Target, an NlpC/P60 domain-containing protein from an unclassified Endozoicomonas: MNIIPYLDRYWKKGEYDCWSLVREVYRQEAGIDLPVIVVDVDNLRDVLRAFTDEHNLSCWHPVPEPEHLCLAFFSPGRHHTTHCGIWLDIADGRFLHLPRNSFTVCEDRQGLERGGWVNPSFYRYSASSGVS

Starting binder, a nanobody numbered sequentially along its chain: QVKLEESGGGLVQAGRSLRLSCAASEHLSSIQVMGWFRQAPGKERESVAVIDLDLDLRSYADSVKGRFTISRDNAKKTLYLQMNSLKPEDTAVYYCAAKRYGESEIDSWGQGTQVTVSS

Predicted complex (target, then binder):
Amino acid sequence: MNIIPYLDRYWKKGEYDCWSLVREVYRQEAGIDLPVIVVDVDNLRDVLRAFTDEHNLSCWHPVPEPEHLCLAFFSPGRHHTTHCGIWLDIADGRFLHLPRNSFTVCEDRQGLERGGWVNPSFYRYSASSGVS
Amino acid sequence: QVKLEESGGGLVQAGRSLRLSCAASEHLSSIQVMGWFRQAPGKERESVAVIDLDLDLRSYADSVKGRFTISRDNAKKTLYLQMNSLKPEDTAVYYCAAKRYGESEIDSWGQGTQVTVSS
Repeated sequence: MNIIPYLDRYWKKGEYDCWSLVREVYRQEAGIDLPVIVVDVDNLRDVLRAFTDEHNLSCWHPVPEPEHLCLAFFSPGRHHTTHCGIWLDIADGRFLHLPRNSFTVCEDRQGLERGGWVNPSFYRYSASSGVS
Repeated sequence: QVKLEESGGGLVQAGRSLRLSCAASEHLSSIQVMGWFRQAPGKERESVAVIDLDLDLRSYADSVKGRFTISRDNAKKTLYLQMNSLKPEDTAVYYCAAKRYGESEIDSWGQGTQVTVSS
């Protein structure tokens, strides 16, 4: 997978955030249009509501080990907002994500931990509606 | 925190070239991502070119692809932006920015250098 097109993405409040990057990658690399989260992504409750409210149409399945293009969902620490990204099967595994006030970052787990992003949960996307 | 100092800006005629430099106060090995931003009068700041120093990958805004080249010299602790075929719409203040390993966001900005492209 070529990540170069995503590296110049820059975080912009209300326009382009960590979820925006995930949506762009899924659209470009898998042809999948993920739903917009129109609320403040710095608010854990709003991010969790988006996943929970979409659960009746849920296409996300937890997996114990990361898989190419799977969603990585980072738990906040005691006082931090939730963050998301994509795990890629490149260079022995990398997370592609967009931190606040930053460029897109592609880093291993050690890099994530140094930046305070811990305990990733992995989710596989699988559309429940097959061909009809 | 890394101190960043831009230089190389100035007044240049359209179609000509200019090379910007961004000197860092420490070795680039501590820096994860570096890039160039620009801000034209009355416009929001926008990214121009980015280098991921860990993967040695470079990405460019569509408006500068094929004209601008980002590069680095580790021995000189310097990031460069080679700007060819300059256009009046490239007129802006150009900023260097860096994100070190272990930081959650961009943690260093230069003071900016003015680039003015006359027709």

The site spans the target's strand residues Arg94, Val105, Cys106 and Glu107, the adjoining loop bearing Asn101 and Phe103, and an N-terminal stretch from Ile3 to Lys12. Nothing here is measured: every structure and outcome comes from prediction. Each step makes substitutions in the baseline, the best design so far.

What does glutamate in place of the binder's Tyr101, in CDR3, do?

Result: The design ranks worse. Both side chains only graze the target's Arg114, so the new negative charge finds no salt bridge. Elsewhere, the binder's Asp54 loses its salt bridge to the target's Arg94, which may account for the decline. Tyr101 stays.

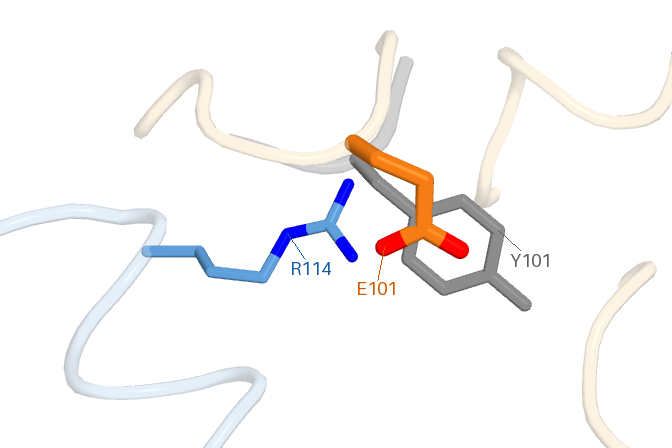
Glutamate in place of Tyr101 near the target's Arg114, with the old side chain gray, the new one orange and target residues blue. Throughout, dashed lines are the polar contacts of just the one model drawn; only those that persist from model to model count as bonds in the text.

How does the binder fare with tyrosine in place of Gly35 in CDR1 and lysine in place of Arg58 in CDR2?

Result: It ranks far worse, with no reliable pose. In the baseline, Gly35 lightly touches the target's Phe103, and Arg58 the target's Ile4. A ring may not fit where glycine sits, but the two effects cannot be separated. Both substitutions are dropped.

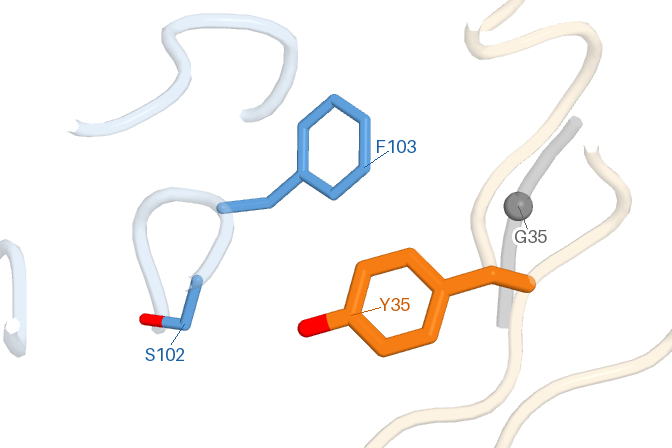
Tyrosine in place of Gly35, with the target's Ser102 and Phe103.

What about alanine in place of the binder's Gly35?

Result: This ranks worse, and glycine stays. Alanine packs against the target's Phe103, which glycine only brushes, and the binder's Ser47 meets that ring too. The added contacts do not explain the decline; perhaps even a methyl group crowds the ring.

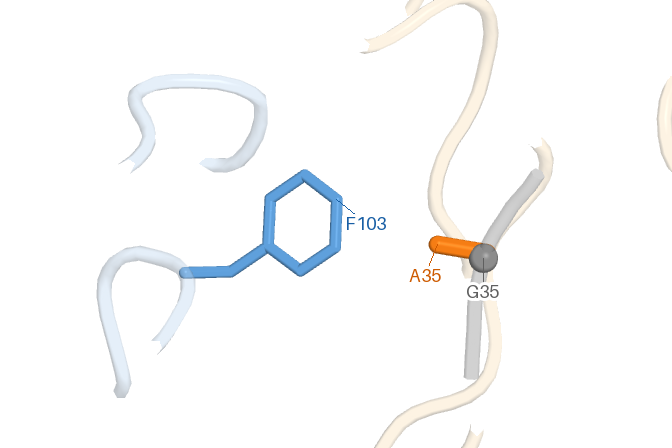
Alanine in place of Gly35, with the target's Phe103.

What follows from isoleucine in place of the binder's Val33, in CDR1?

Result: The variant ranks better and becomes the baseline. Valine rests against the target's Phe103; isoleucine, one carbon larger, keeps that contact and reaches the target's Val105, plausibly burying more nonpolar surface. The binder's Ser47 also gains packing on Phe103, while its Ile106 loses packing on the target's Ser102.

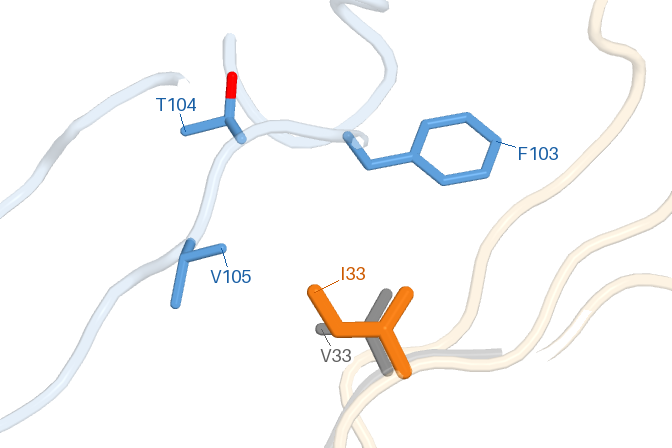
Isoleucine in place of Val33, with the target's Phe103, Thr104 and Val105.

How does valine in place of the binder's Leu55, in CDR2, compare?

Result: It ranks far worse, and the binder has no dependable placement. Leucine lies against the target's Cys106. Valine is also hydrophobic, but it is shorter and branches nearer the backbone, so it probably cannot fill the same space. Leu55 is retained.

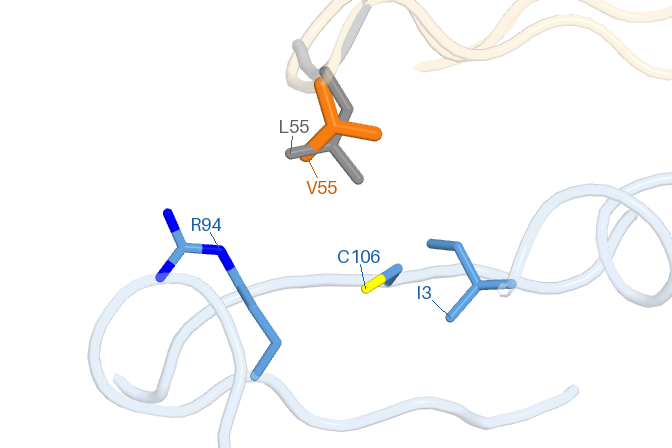
Valine in place of Leu55, laid onto the baseline pose, with the target's Ile3, Arg94 and Cys106.

What happens with valine in place of the binder's Ile106, in CDR3?

Result: The design ranks better, so Val106 is carried forward. Like isoleucine, valine packs on the target's Tyr10 and makes a backbone-to-backbone hydrogen bond with the target's Asn101, but here it gives up packing on Phe103. The contacts leave the gain unexplained, though a smaller side chain may sit more easily.

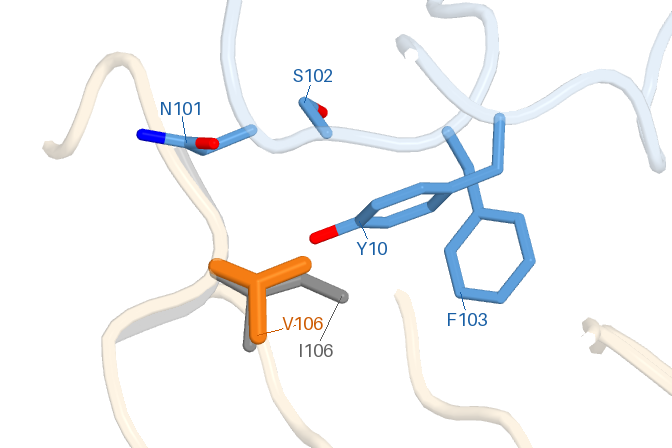
Valine in place of Ile106, with the target's Tyr10, Asn101, Ser102 and Phe103.

What is the effect of arginine in place of the binder's Lys99, in CDR3?

Result: The ranking is about the same, and the baseline stands. In this pose, both long, positive side chains merely skim the target's Ser102 and Val105. A new salt bridge between the binder's Glu105 and the target's Arg100 brings no evident advantage.

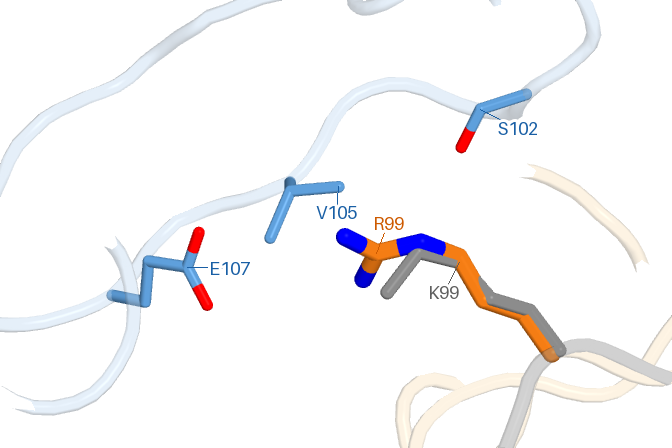
Arginine in place of Lys99, with the target's Ser102, Val105 and Glu107.

And aspartate in place of the binder's Lys99?

Result: Aspartate ranks far worse, leaving the pose uncertain, and is discarded. Lysine and arginine have carbon chains that can lie beside the target's Val105 while their charges reach outward. Aspartate probably holds its charge too close to this nonpolar surface.

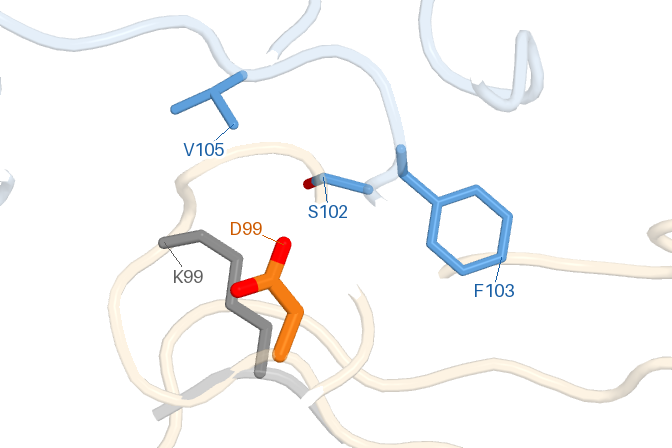
Aspartate in place of Lys99, laid onto the baseline pose, with the target's Ser102, Phe103 and Val105.

What comes of phenylalanine in place of Leu55 and tyrosine in place of Ser59, both in the binder's CDR2?

Result: The pair ranks far worse and yields no convincing complex. In the baseline, Leu55 covers the target's Cys106, while Ser59 hydrogen-bonds to the backbone of the target's Ile4 and nestles against Ile4, Leu7 and Asp8. Either ring could be too bulky, and neither is kept.

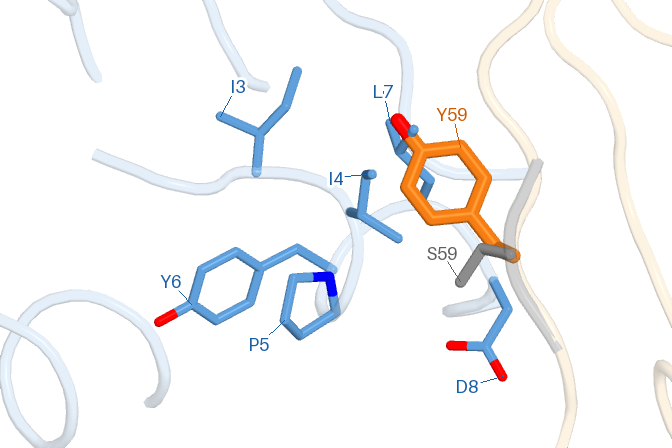
Tyrosine in place of Ser59, laid onto the baseline pose, with the target's Ile3 through Asp8.

How does asparagine in place of the binder's Leu57, in CDR2, perform?

Result: It ranks worse, so leucine remains. Leucine sits against the target's Ile3, Ile4 and Leu7. Asparagine keeps Ile4 and Leu7 but loses Ile3, and its polar amide is likely a poor match for this oily patch.

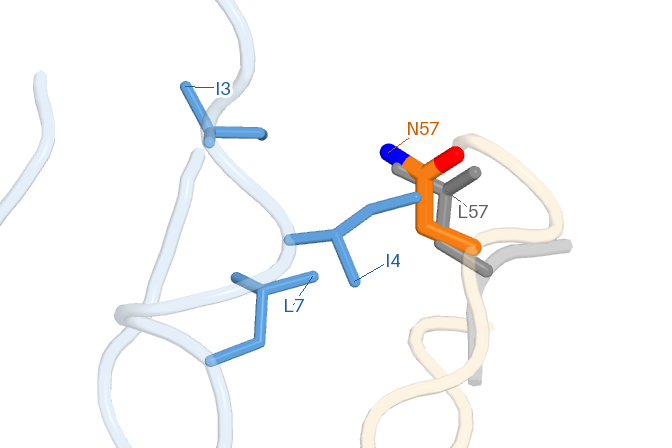
Asparagine in place of Leu57, with the target's Ile3, Ile4 and Leu7.

What do leucine in place of Lys99 and asparagine in place of Asp107 do in the binder's CDR3?

Result: Together they rank better and enter the baseline. Leucine packs on the target's Phe103, whereas lysine only grazes Ser102 and Val105. Neither residue at binder position 107 makes steady contact. Elsewhere, the binder's Trp109 gains packing on the target's Tyr10, its Val50 loses packing on the target's Leu7, and its Glu44 comes near the target's like-charged Glu15. Leucine's hydrophobic contact is a plausible cause, but neither substitution is tested alone.

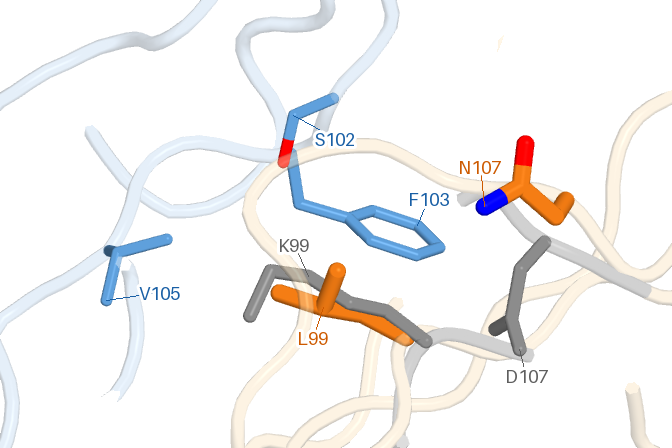
Leucine in place of Lys99 and asparagine in place of Asp107, with the target's Ser102, Phe103 and Val105.

What about proline in place of Leu99 and lysine in place of Gly102, both in the binder's CDR3?

Result: This combination ranks far worse, without a trustworthy pose, and is set aside. Proline removes the leucine that meets the target's Phe103 and constrains the backbone. Lysine adds positive charge where glycine brushes the target's Arg114 and Gly115. Either could be responsible.

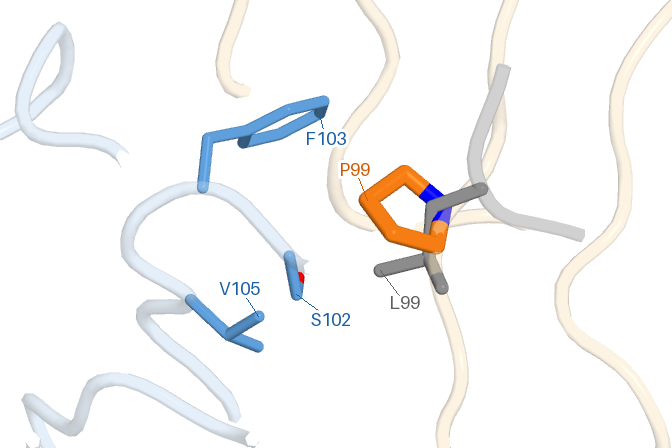
Proline in place of Leu99, with the target's Ser102, Phe103 and Val105.

How does the binder respond to phenylalanine in place of Gln32 and tyrosine in place of Met34, in CDR1?

Result: It ranks far worse, with no settled placement, and both original residues stay. Phenylalanine's side chain cannot reproduce glutamine's hydrogen bond to the target's Glu107. Met34 scarcely touches the target's Phe103 and typically faces the nanobody core, which tyrosine might disturb. Their separate contributions are unknown.

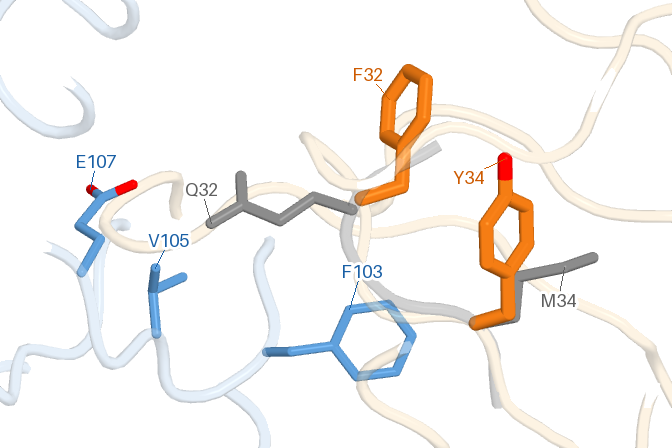
Phenylalanine in place of Gln32 and tyrosine in place of Met34, laid onto the baseline pose, with the target's Phe103, Val105 and Glu107.

What does arginine in place of the binder's Gly102 do?

Result: The variant ranks worse, despite a salt bridge between the binder's Glu105 and the target's Arg100. Glycine skims the target's Arg114 and Gly115; arginine skims the target's Arg78 and Arg114. Charge repulsion or lost loop flexibility may be the cost. Gly102 is kept.

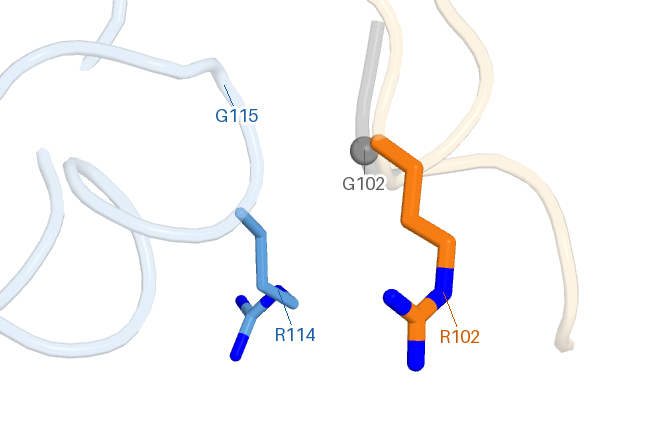
Arginine in place of Gly102, with the target's Arg114 and Gly115.

What happens with tryptophan in place of the binder's Gly35?

Result: Tryptophan ranks far worse, gives no credible pose and is not adopted. Every replacement tried at this glycine falls below its baseline, with the rings faring worst, which suggests very little room beside the target's Phe103.

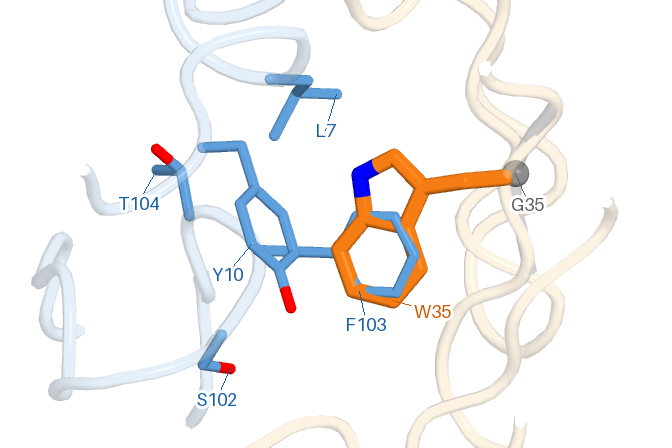
Tryptophan in place of Gly35, laid onto the baseline pose, with the target's Leu7, Tyr10, Ser102, Phe103 and Thr104.

The best design carries Ile33, Leu99, Val106 and Asn107. It ranks far better than the start, and its interface is predicted with confidence.

Final sequence: QVKLEESGGGLVQAGRSLRLSCAASEHLSSIQIMGWFRQAPGKERESVAVIDLDLDLRSYADSVKGRFTISRDNAKKTLYLQMNSLKPEDTAVYYCAALRYGESEVNSWGQGTQVTVSS

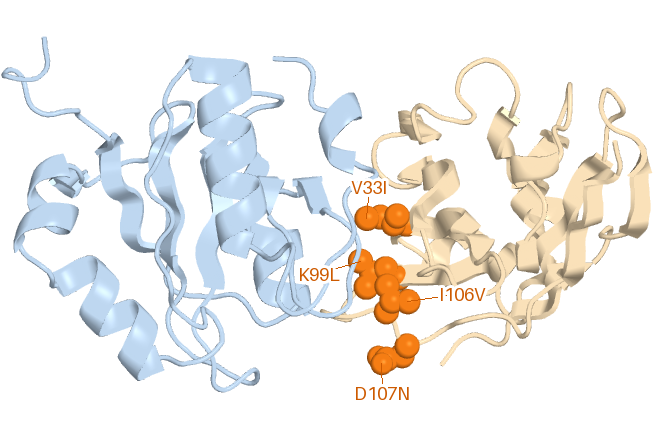
The whole final complex, with the target pale blue, the binder pale orange and side chains that differ from the start as orange spheres.

The predictions favor a closely fitted hydrophobic surface around the target's Phe103, supplied by the binder's Ile33, Phe37, Val50, Leu99 and, in the final model, Val106, with Gly35 leaving room. The binder's Phe37, Val106 and Trp109 cover the target's Tyr10. In CDR2, leucine is favored at 55, against the target's Cys106, and at 57, against its Ile3, Ile4 and Leu7.

Polar contacts complete the modelled interface. The binder's Gln32, Glu44 and Asp54 pair with the target's Glu107, Lys12 and Arg94, respectively. Its Ser47 and Ser59 bond to the target's backbone, while its Glu105 and the backbone of Val106 bond to the target's Asn101.

On the binder, the predictions disfavor enlarging Gly35, shortening Leu55 and making Leu57 polar, as well as aspartate at 99, glutamate at 101 and arginine at 102. Paired substitutions that introduce aromatic rings into CDR1 or CDR2 also fare badly, whereas modest aliphatic adjustments around the target's Phe103 feature in every gain.